# A minibinder against a DinB superfamily protein

The target is a DinB superfamily protein from Cytophagales.

Target sequence: MQESQRIADQLKRSMEGEAWHGPALLELLADVSAPEAAAHPLPVAHSIWELCLHLNCWQVAVLQRLQGQAMEYAPDEDWPTPPAPTEAAWQQALEQLQYTYRQLQAAILQLPDEQLEQPCPGKNYSLYILLHGLIQHILYHGGQIALLRKALQV

Starting binder sequence: DDDDDDEDAFALDFFTELGRKNPFGLAAYVLYLQLASAKDEEQVERVMRKARKLLRQSGGASPEEAAETLRIFERVAERRRAKLRRRRRR

Backbone model:
């Protein structure tokens, strides 16, 4: 099995399941309503919706880097403000997150293993580090979402 | 006001649809979110420079789609500048 296939499997487990630890990101989001996503049950923390937009920003940035482009964010540009909290807007955000994930999955599966050691565009570390970093980032924010769900009693 | 909300909804729908088409559209969608969230006019102009660069360098959009996308970016930017100017007067 190629290493890129192993990485793609780990990304799938973090996003769709089955993750080793419990619920994957999309499982955590499945029953969240727009009002719950927009809420700040921990006032100093980001909302579930803000976390989803943030995760999508970084999925897009990683996808761009796999395609040889560097998408750089100035401070706070990776934390967009959610639109008015309609259910339609929330579903649109979830669909975008899922679409970006599917594009990432396809791109990783087509990546020759030899390219994993190549420098990440715009960075001084490899594509291997970038891709595992993305998986770590998804799980890191998945933990925050799980906590916010408990605070909202979802 | 209601006109502002309608234009915000239109722009969100437009960039969401564009983001479902291809990686160029995904980048445009992220730039739109950044533009709509800009905290000062410097951020507006920085994001607009990135948007114009994306639209010039992308081979994935037709000339008509690129022109339409840019027009909508410019309208979002003008509306954001106006909001930021109102906030400074408080």
């Amino acid at each position: 099995m190629q290493e890129s296939q192993r990485i793609a499997d780990q990304l799938k487990r973090s996003m769709e399941g089955e993750a080793w630890h419990g619920p994957a990101l999309l499982e955590l989001l499945a029953d969240v309503s727009a009002p719950e996503a927009a809420a700040h049950p921990l006032p100093v923390a980001h909302s579930i919706w803000e976390l989803c937009l943030h995760l999508n920003c970084w999925q897009v940035a990683v996808l761009q880097r796999l395609q040889g482009q560097a998408m750089e964010y100035a401070p706070d540009e990776d934390w967009p403000t959610p639109p008015a909290p309609t259910e339609a807007a929330w579903q649109q955000a979830l669909e975008q997150l899922q679409y970006t994930y599917r594009q990432l999955q396809a791109a990783i599966l087509q990546l020759p293993d030899e390219q994993l050691e190549q420098p990440c565009p715009g960075k001084n570390y490899s594509l291997y580090i970038l891709l595992h970093g993305l998986i770590q980032h998804i799980l890191y924010h998945g933990g925050q979402i799980a906590l916010l769900r408990k605070a909202l009693q979802v | 006001d209601d006109d502002d909300d309608d234009e915000d909804a239109f722009a969100l729908d437009f960039f969401t649809e564009l983001g479902r088409k291809n990686p160029f559209g995904l980048a445009a969608y992220v730039l739109y979110l950044q533009l709509a969230s800009a905290k000062d006019e410097e951020q507006v102009e920085r994001v607009m420079r990135k948007a114009r660069k994306l639209l010039r360098q992308s081979g994935g959009a037709s000339p008509e789609e690129a022109a339409e996308t840019l027009r909508i970016f410019e309208r979002v930017a003008e509306r954001r500048r106006a909001k930021l100017r109102r906030r400074r007067r408080r």

All structures and effects on binding described here are computed predictions, not measurements.

## Helices 2 and 3 and the surface they face

The first design replaces L with I at position 26, in the binder's helix 2, where the leucine rests against the target's V60, Y99 and T100. Computed binding is essentially unchanged, so the starting binder remains the parent, the best design so far and the basis for the next. Isoleucine keeps those neighbors and adds target Q103, while binder P23 loses touch with target Q67. The site seems indifferent to where a side chain of this size branches.

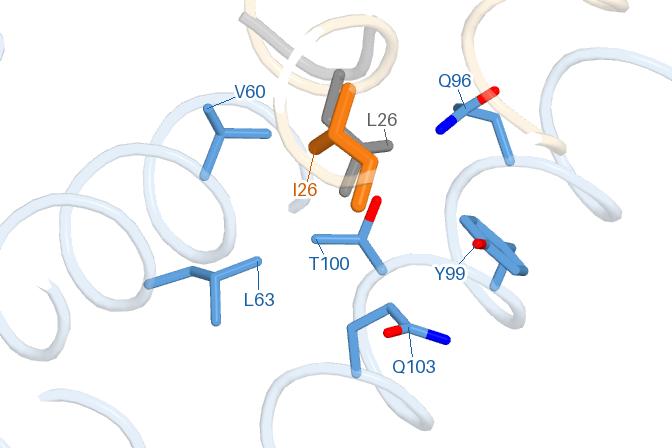
L to I at position 26 near target V60, Y99, T100 and Q103, with the old side chain gray, the new one orange and target residues blue. Each close-up shows one of several predicted models, with close polar atoms joined by dashes; the discussion ignores those that don't recur across predictions.

Next comes Q to E at position 43, a helix 3 glutamine with no consistent target contact. This is predicted to weaken binding and is dropped. The glutamate lies against target E77, and repulsion between the carboxylates is the likely cost. Even a residue that makes no contact can be close enough for its charge to matter.

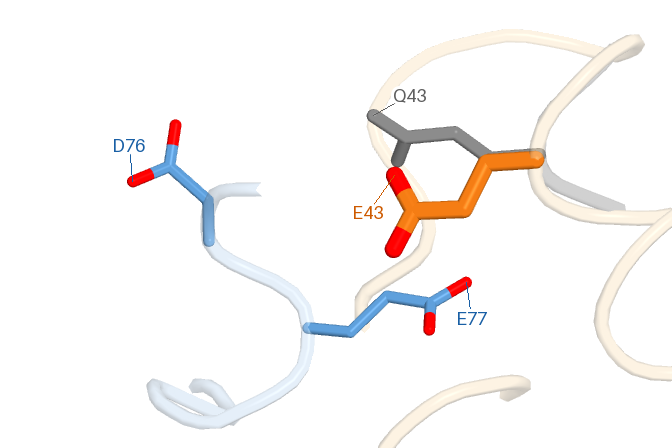
Q to E at position 43, with target D76 and E77.

Back in helix 2, S is replaced with T at position 37. The serine sits against target P80 and T81 and hydrogen-bonds to the T81 backbone. Computed binding goes down sharply, and serine stays. Threonine preserves the interactions with T81 but loses P80, while binder V30 picks up target M71. There may be no room for the added methyl group so close to the target's loop, although the contact changes look small for such a large effect.

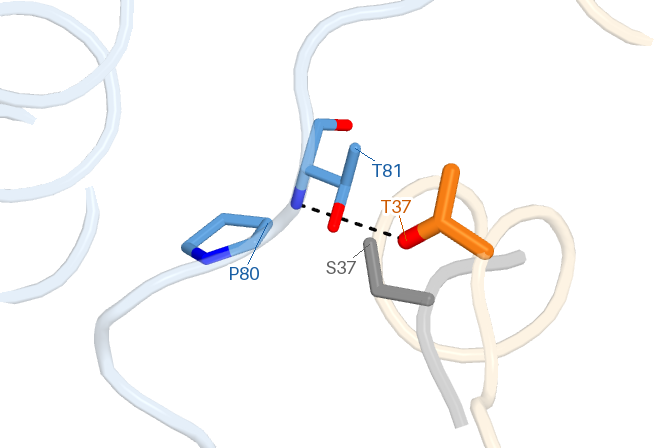
S to T at position 37, with target P80 and T81.

R to E at position 46 reverses a charge in helix 3, where the arginine lies along target A74 and forms a salt bridge with target E77. The replacement is predicted to be very harmful and is discarded. Glutamate only grazes E77, and both the bridge and the A74 contact are gone. As at position 43, an acid appears to be a poor neighbor for this acidic loop.

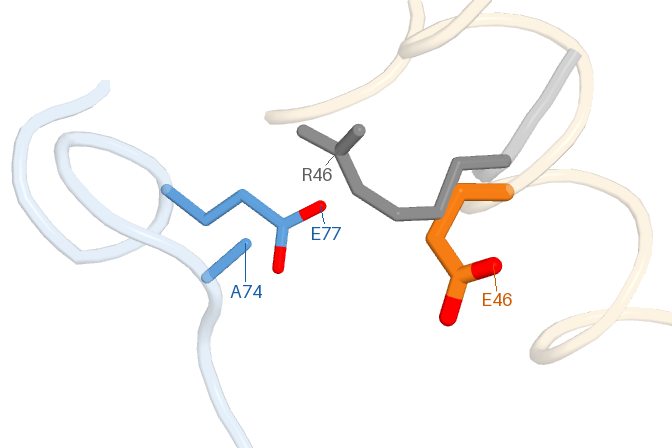
R to E at position 46, with target A74 and E77.

The next design has L to W at position 33, a helix 2 leucine that leans on target P80. It is expected to hurt binding, so the parent stands. Tryptophan reaches further, touching target L53, P82 and P83 as well as P80. Meanwhile binder L12 loses P83, and a backbone hydrogen bond with target Q96 shifts from binder T16 to G19. The large ring may gain its contacts by displacing helix 1.

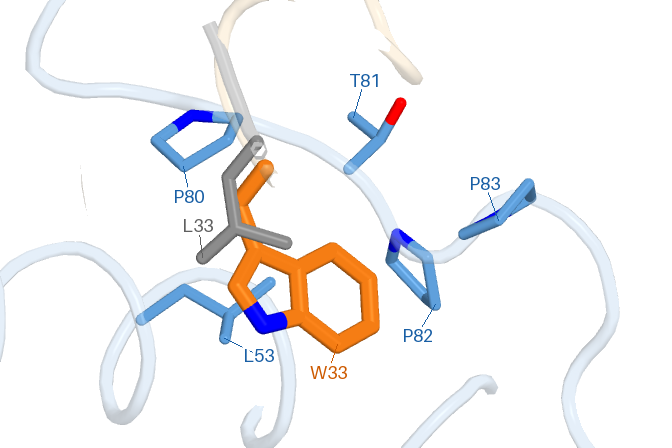
L to W at position 33, with target L53 and P80 through P83.

## Positions 23 and 34 along helix 2

At the start of helix 2, P is replaced with S at position 23, where the proline touches target Q67. Computed binding goes up, and this design becomes the parent. Serine hydrogen-bonds to Q67 and also forms a backbone hydrogen bond with target Q64. Proline has neither a backbone NH nor a polar side chain, so a small residue with both probably suits these glutamines better.

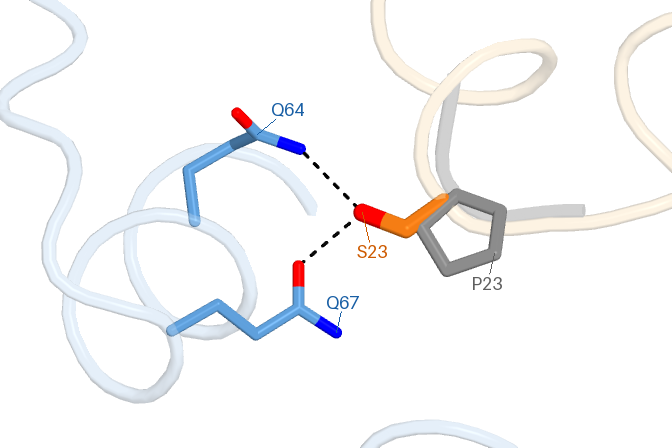
P to S at position 23, with target Q64 and Q67.

Q to N at position 34 shortens a side chain that lies against target Y73 and E77 and hydrogen-bonds to the E77 backbone. The prediction is weaker binding, and the replacement is not kept. Asparagine still holds E77 in both ways but no longer touches Y73. In this binding arrangement, glutamine's extra methylene seems necessary to reach both.

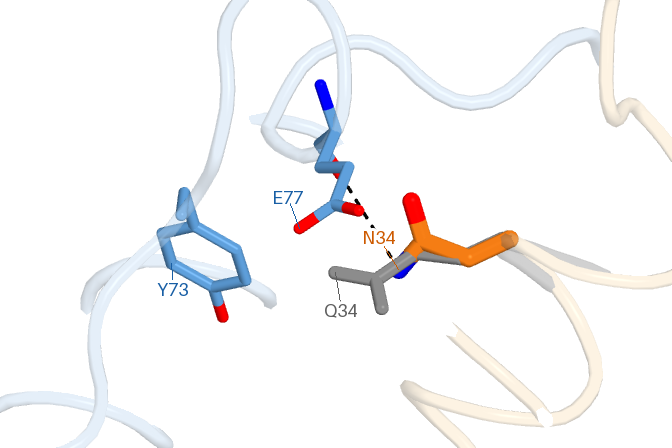
Q to N at position 34, with target Y73 and E77.

The same glutamine, with its contacts to target Y73 and E77, is then replaced differently: Q to V at position 34. This is predicted to be harmless, though without benefit, and the parent is retained. Valine finds no lasting contact, and the binder settles on the target in a different pose. The tie may therefore reflect another way of docking, and it does not show that glutamine is dispensable in the original one.

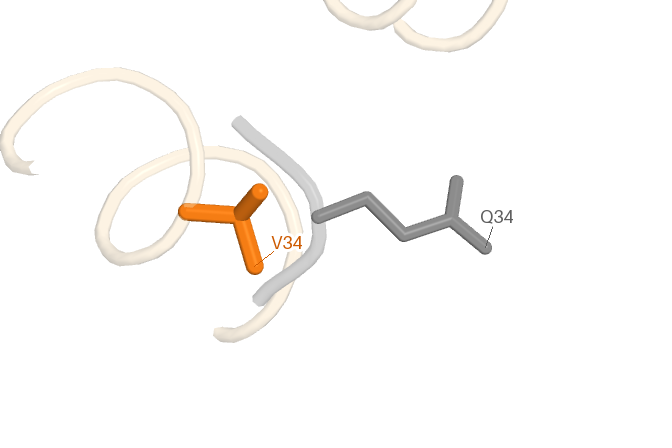
Q to V at position 34, with the parent laid onto the new pose and no target residue near enough to draw.

S to N at position 23 revisits the serine that hydrogen-bonds to target Q67 and, through the backbone, Q64. Predicted binding weakens greatly, so serine remains. Asparagine makes the same hydrogen bonds and also touches target L63, so the contacts do not explain the loss. Its bulkier amide may fit awkwardly here; polarity alone is apparently not enough.

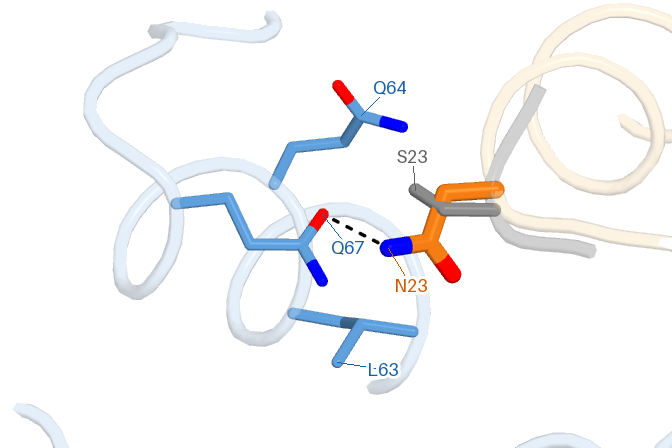
S to N at position 23, with target L63, Q64 and Q67.

## Helix 1 and the surface around target Q96

In helix 1, G is replaced with I at position 19, where the glycine just brushes target Q96 and Y99. This is expected to hurt binding badly and is set aside. The complex cannot be modelled with confidence, so there are no new contacts to interpret. Plausibly the helix passes too close to the target to accommodate a branched side chain, and the glycine's faint contacts conceal a tight fit.

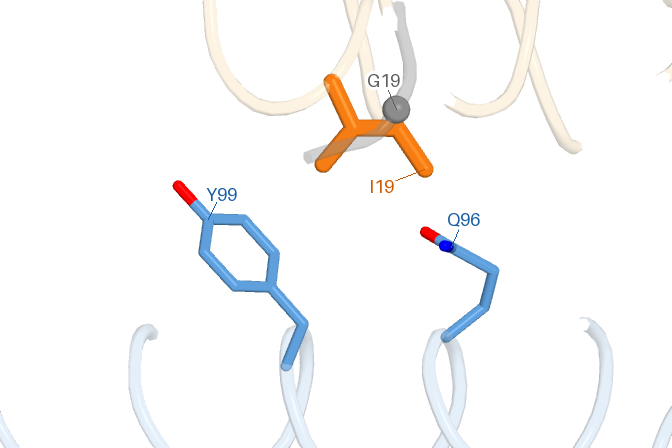
G to I at position 19, with target Q96 and Y99.

Earlier in that helix, L to D at position 12 replaces a leucine that rests on target P83. Computed binding goes down, and leucine is kept. Aspartate has no stable contact with the target. A short, charged side chain is probably a poor substitute for a nonpolar one against a proline ring.

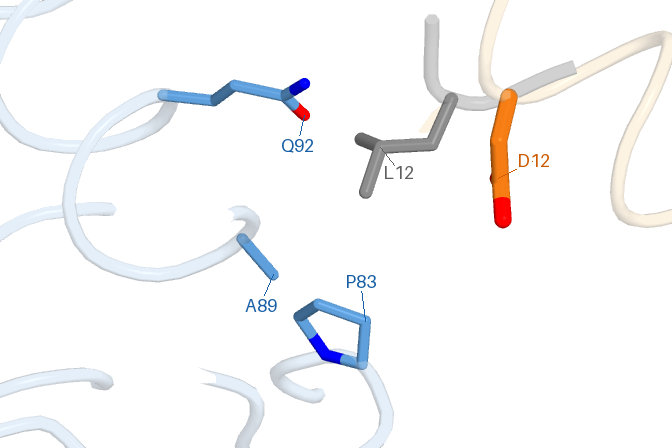
L to D at position 12, with target P83, A89 and Q92.

T to G at position 16 removes a helix 1 side chain that, in the current parent, touches target Q92. The replacement is predicted to strengthen binding and is carried forward with S23. Glycine makes a backbone hydrogen bond with target Q96. Nearby, binder L12 gains packing and a backbone hydrogen bond with Q92, and binder N22 gains a backbone hydrogen bond with target Y99. Glycine usually destabilizes a helix, but here it may let the main chain settle closer to its partners.

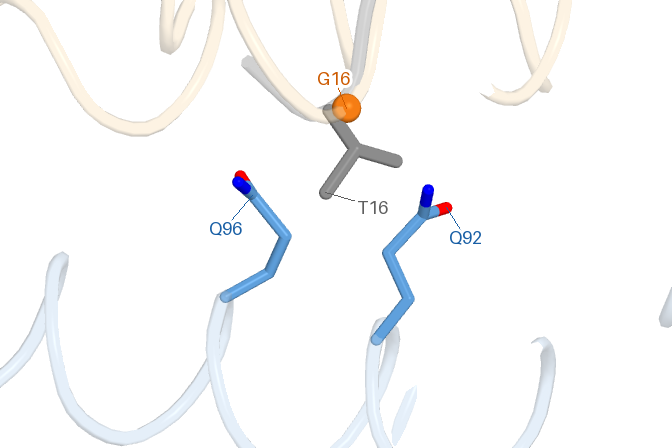
T to G at position 16, with target Q92 and Q96.

L to A at position 26 trims the helix 2 leucine, which now contacts target V60, Y99, T100 and Q103. This is predicted to be helpful, and the design becomes the new parent. Alanine only skims target V60, Q96 and T100. Elsewhere, binder S23 gains contact with target L63 and binder Q57 hydrogen-bonds to target Q69, while binder R20 loses a backbone hydrogen bond with Y99. Since the equally large isoleucine made no difference earlier, size may be what counts, with less bulk allowing the surrounding residues to seat better.

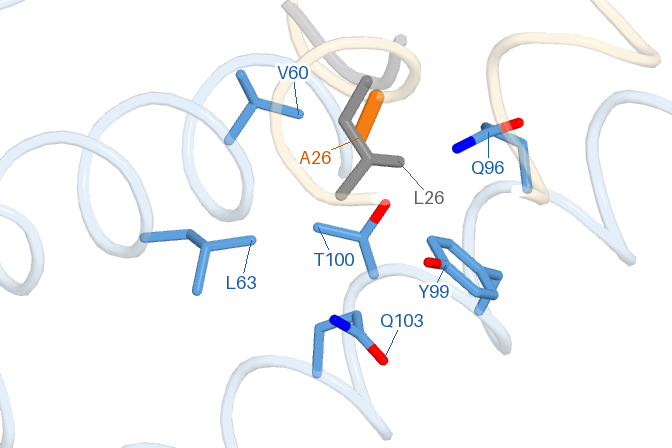
L to A at position 26, with target V60, Q96, Y99, T100 and Q103.

## The salt bridges and the periphery

In helix 4, I is replaced with Q at position 72, which makes no regular contact with the target. Computed binding stays about level, and the parent is unchanged. Glutamine makes no such contact either, which probably explains why the change in polarity matters so little.

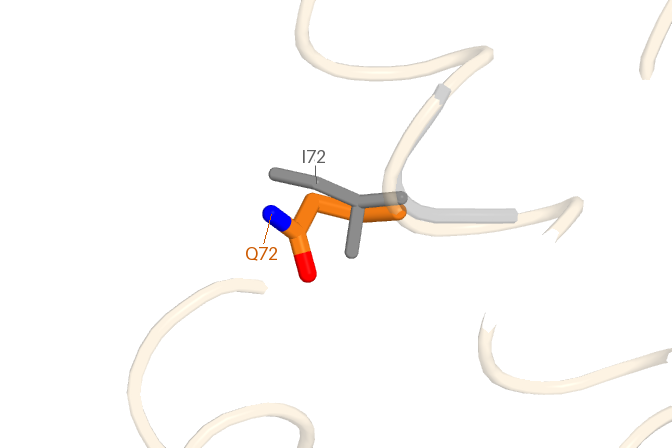
I to Q at position 72, with no target residue near enough to draw.

R to K at position 46 keeps the positive charge of the arginine that touches target A74 and bridges to target E77. It is predicted to be harmful, so arginine stays. Lysine maintains neither interaction. Taken with the earlier glutamate, this suggests that charge is only part of the requirement, and that arginine's reach and broad guanidinium group also matter.

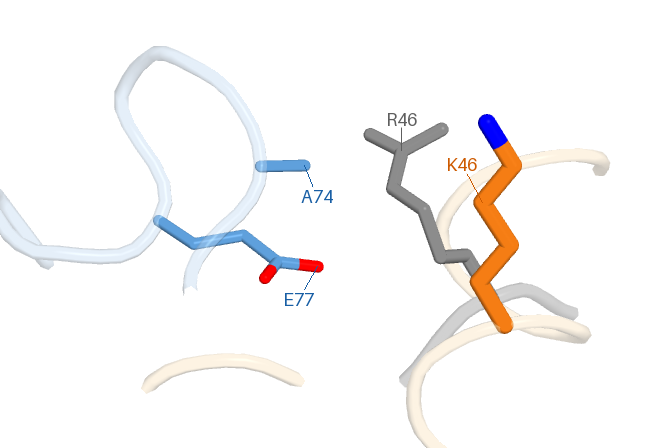
R to K at position 46, with target A74 and E77.

In helix 1, R to D at position 20 replaces the salt-bridge partner of target E95. Computed binding falls steeply, and the design is not taken further. Aspartate has no dependable contact, and the binder adopts a different pose. The bridge likely helps fix the binder's orientation, though its loss cannot be separated from the effect of introducing a negative charge.

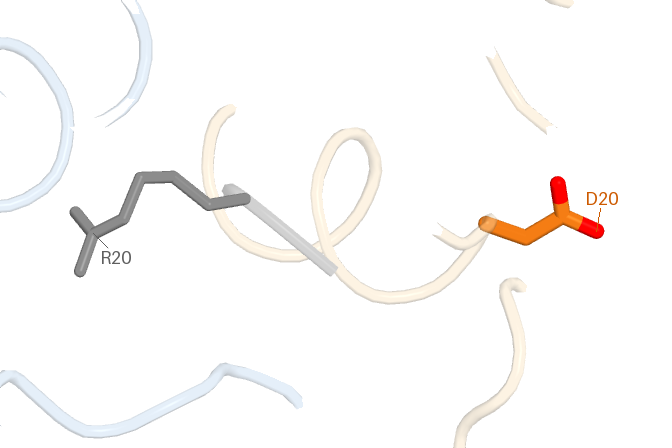
R to D at position 20, with the parent laid onto the new pose and no target residue near enough to draw.

Next door, K is replaced with Q at position 21, where the lysine forms a backbone hydrogen bond with target Y99. The predicted effect is neutral, and the parent keeps its lysine. Glutamine makes the same bond, as one would expect if the main chain does the work.

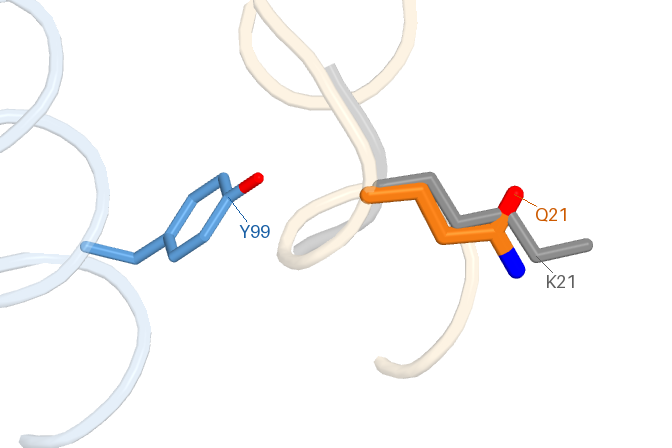
K to Q at position 21, with target Y99.

R to Q at position 90 changes the binder's C-terminal residue, which has no persistent target contact. It is expected neither to help nor to hurt, and is not adopted. Glutamine also stays clear of the target, so this charge seems to contribute little to the interface.

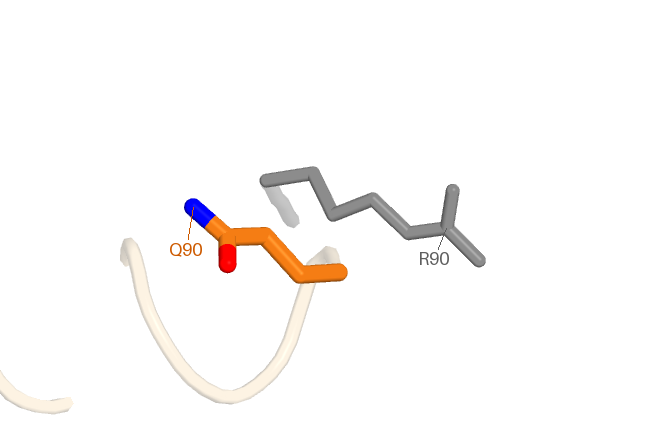
R to Q at position 90, with no target residue near enough to draw.

## The interface as a whole

The best design combines P to S at position 23, T to G at position 16 and L to A at position 26. Its computed binding is far stronger than that of the starting binder, and its interface is modelled with confidence.

Final binder sequence: DDDDDDEDAFALDFFGELGRKNSFGAAAYVLYLQLASAKDEEQVERVMRKARKLLRQSGGASPEEAAETLRIFERVAERRRAKLRRRRRR

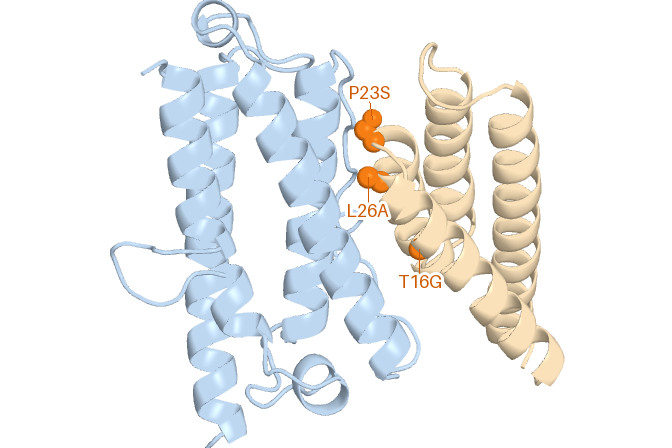
The whole final complex, with the target pale blue, the binder pale orange and side chains that differ from the start shown as orange spheres.

The predictions favor small binder residues where helices 1 and 2 meet the target's helices: glycine at 16 and 19 near target Q96, alanine at 26 near V60 and T100, and serine at 23 to hydrogen-bond with Q67. Binder residues 19, 21 and 22 add backbone hydrogen bonds with target Q96 and Y99.

Along the target's long loop, they favor leucines at binder positions 12 and 33 against P83 and P80, glutamine at 34 to span Y73 and E77 in this pose, and serine at 37 beside the T81 backbone. Arginines at 20 and 46 are preferred for the salt bridges to target E95 and E77. Binder Y29, V30, K50 and Q57 also contribute contacts but are untested, while positions 21, 72 and 90 each tolerate glutamine.

The predictions argue against acidic residues at binder positions 12, 20, 43 and 46, lysine in place of R46, asparagine at 34, and extra bulk at 19, 23, 33 or 37. In these models, the target rewards a close fit and well-placed polar groups more than larger side chains.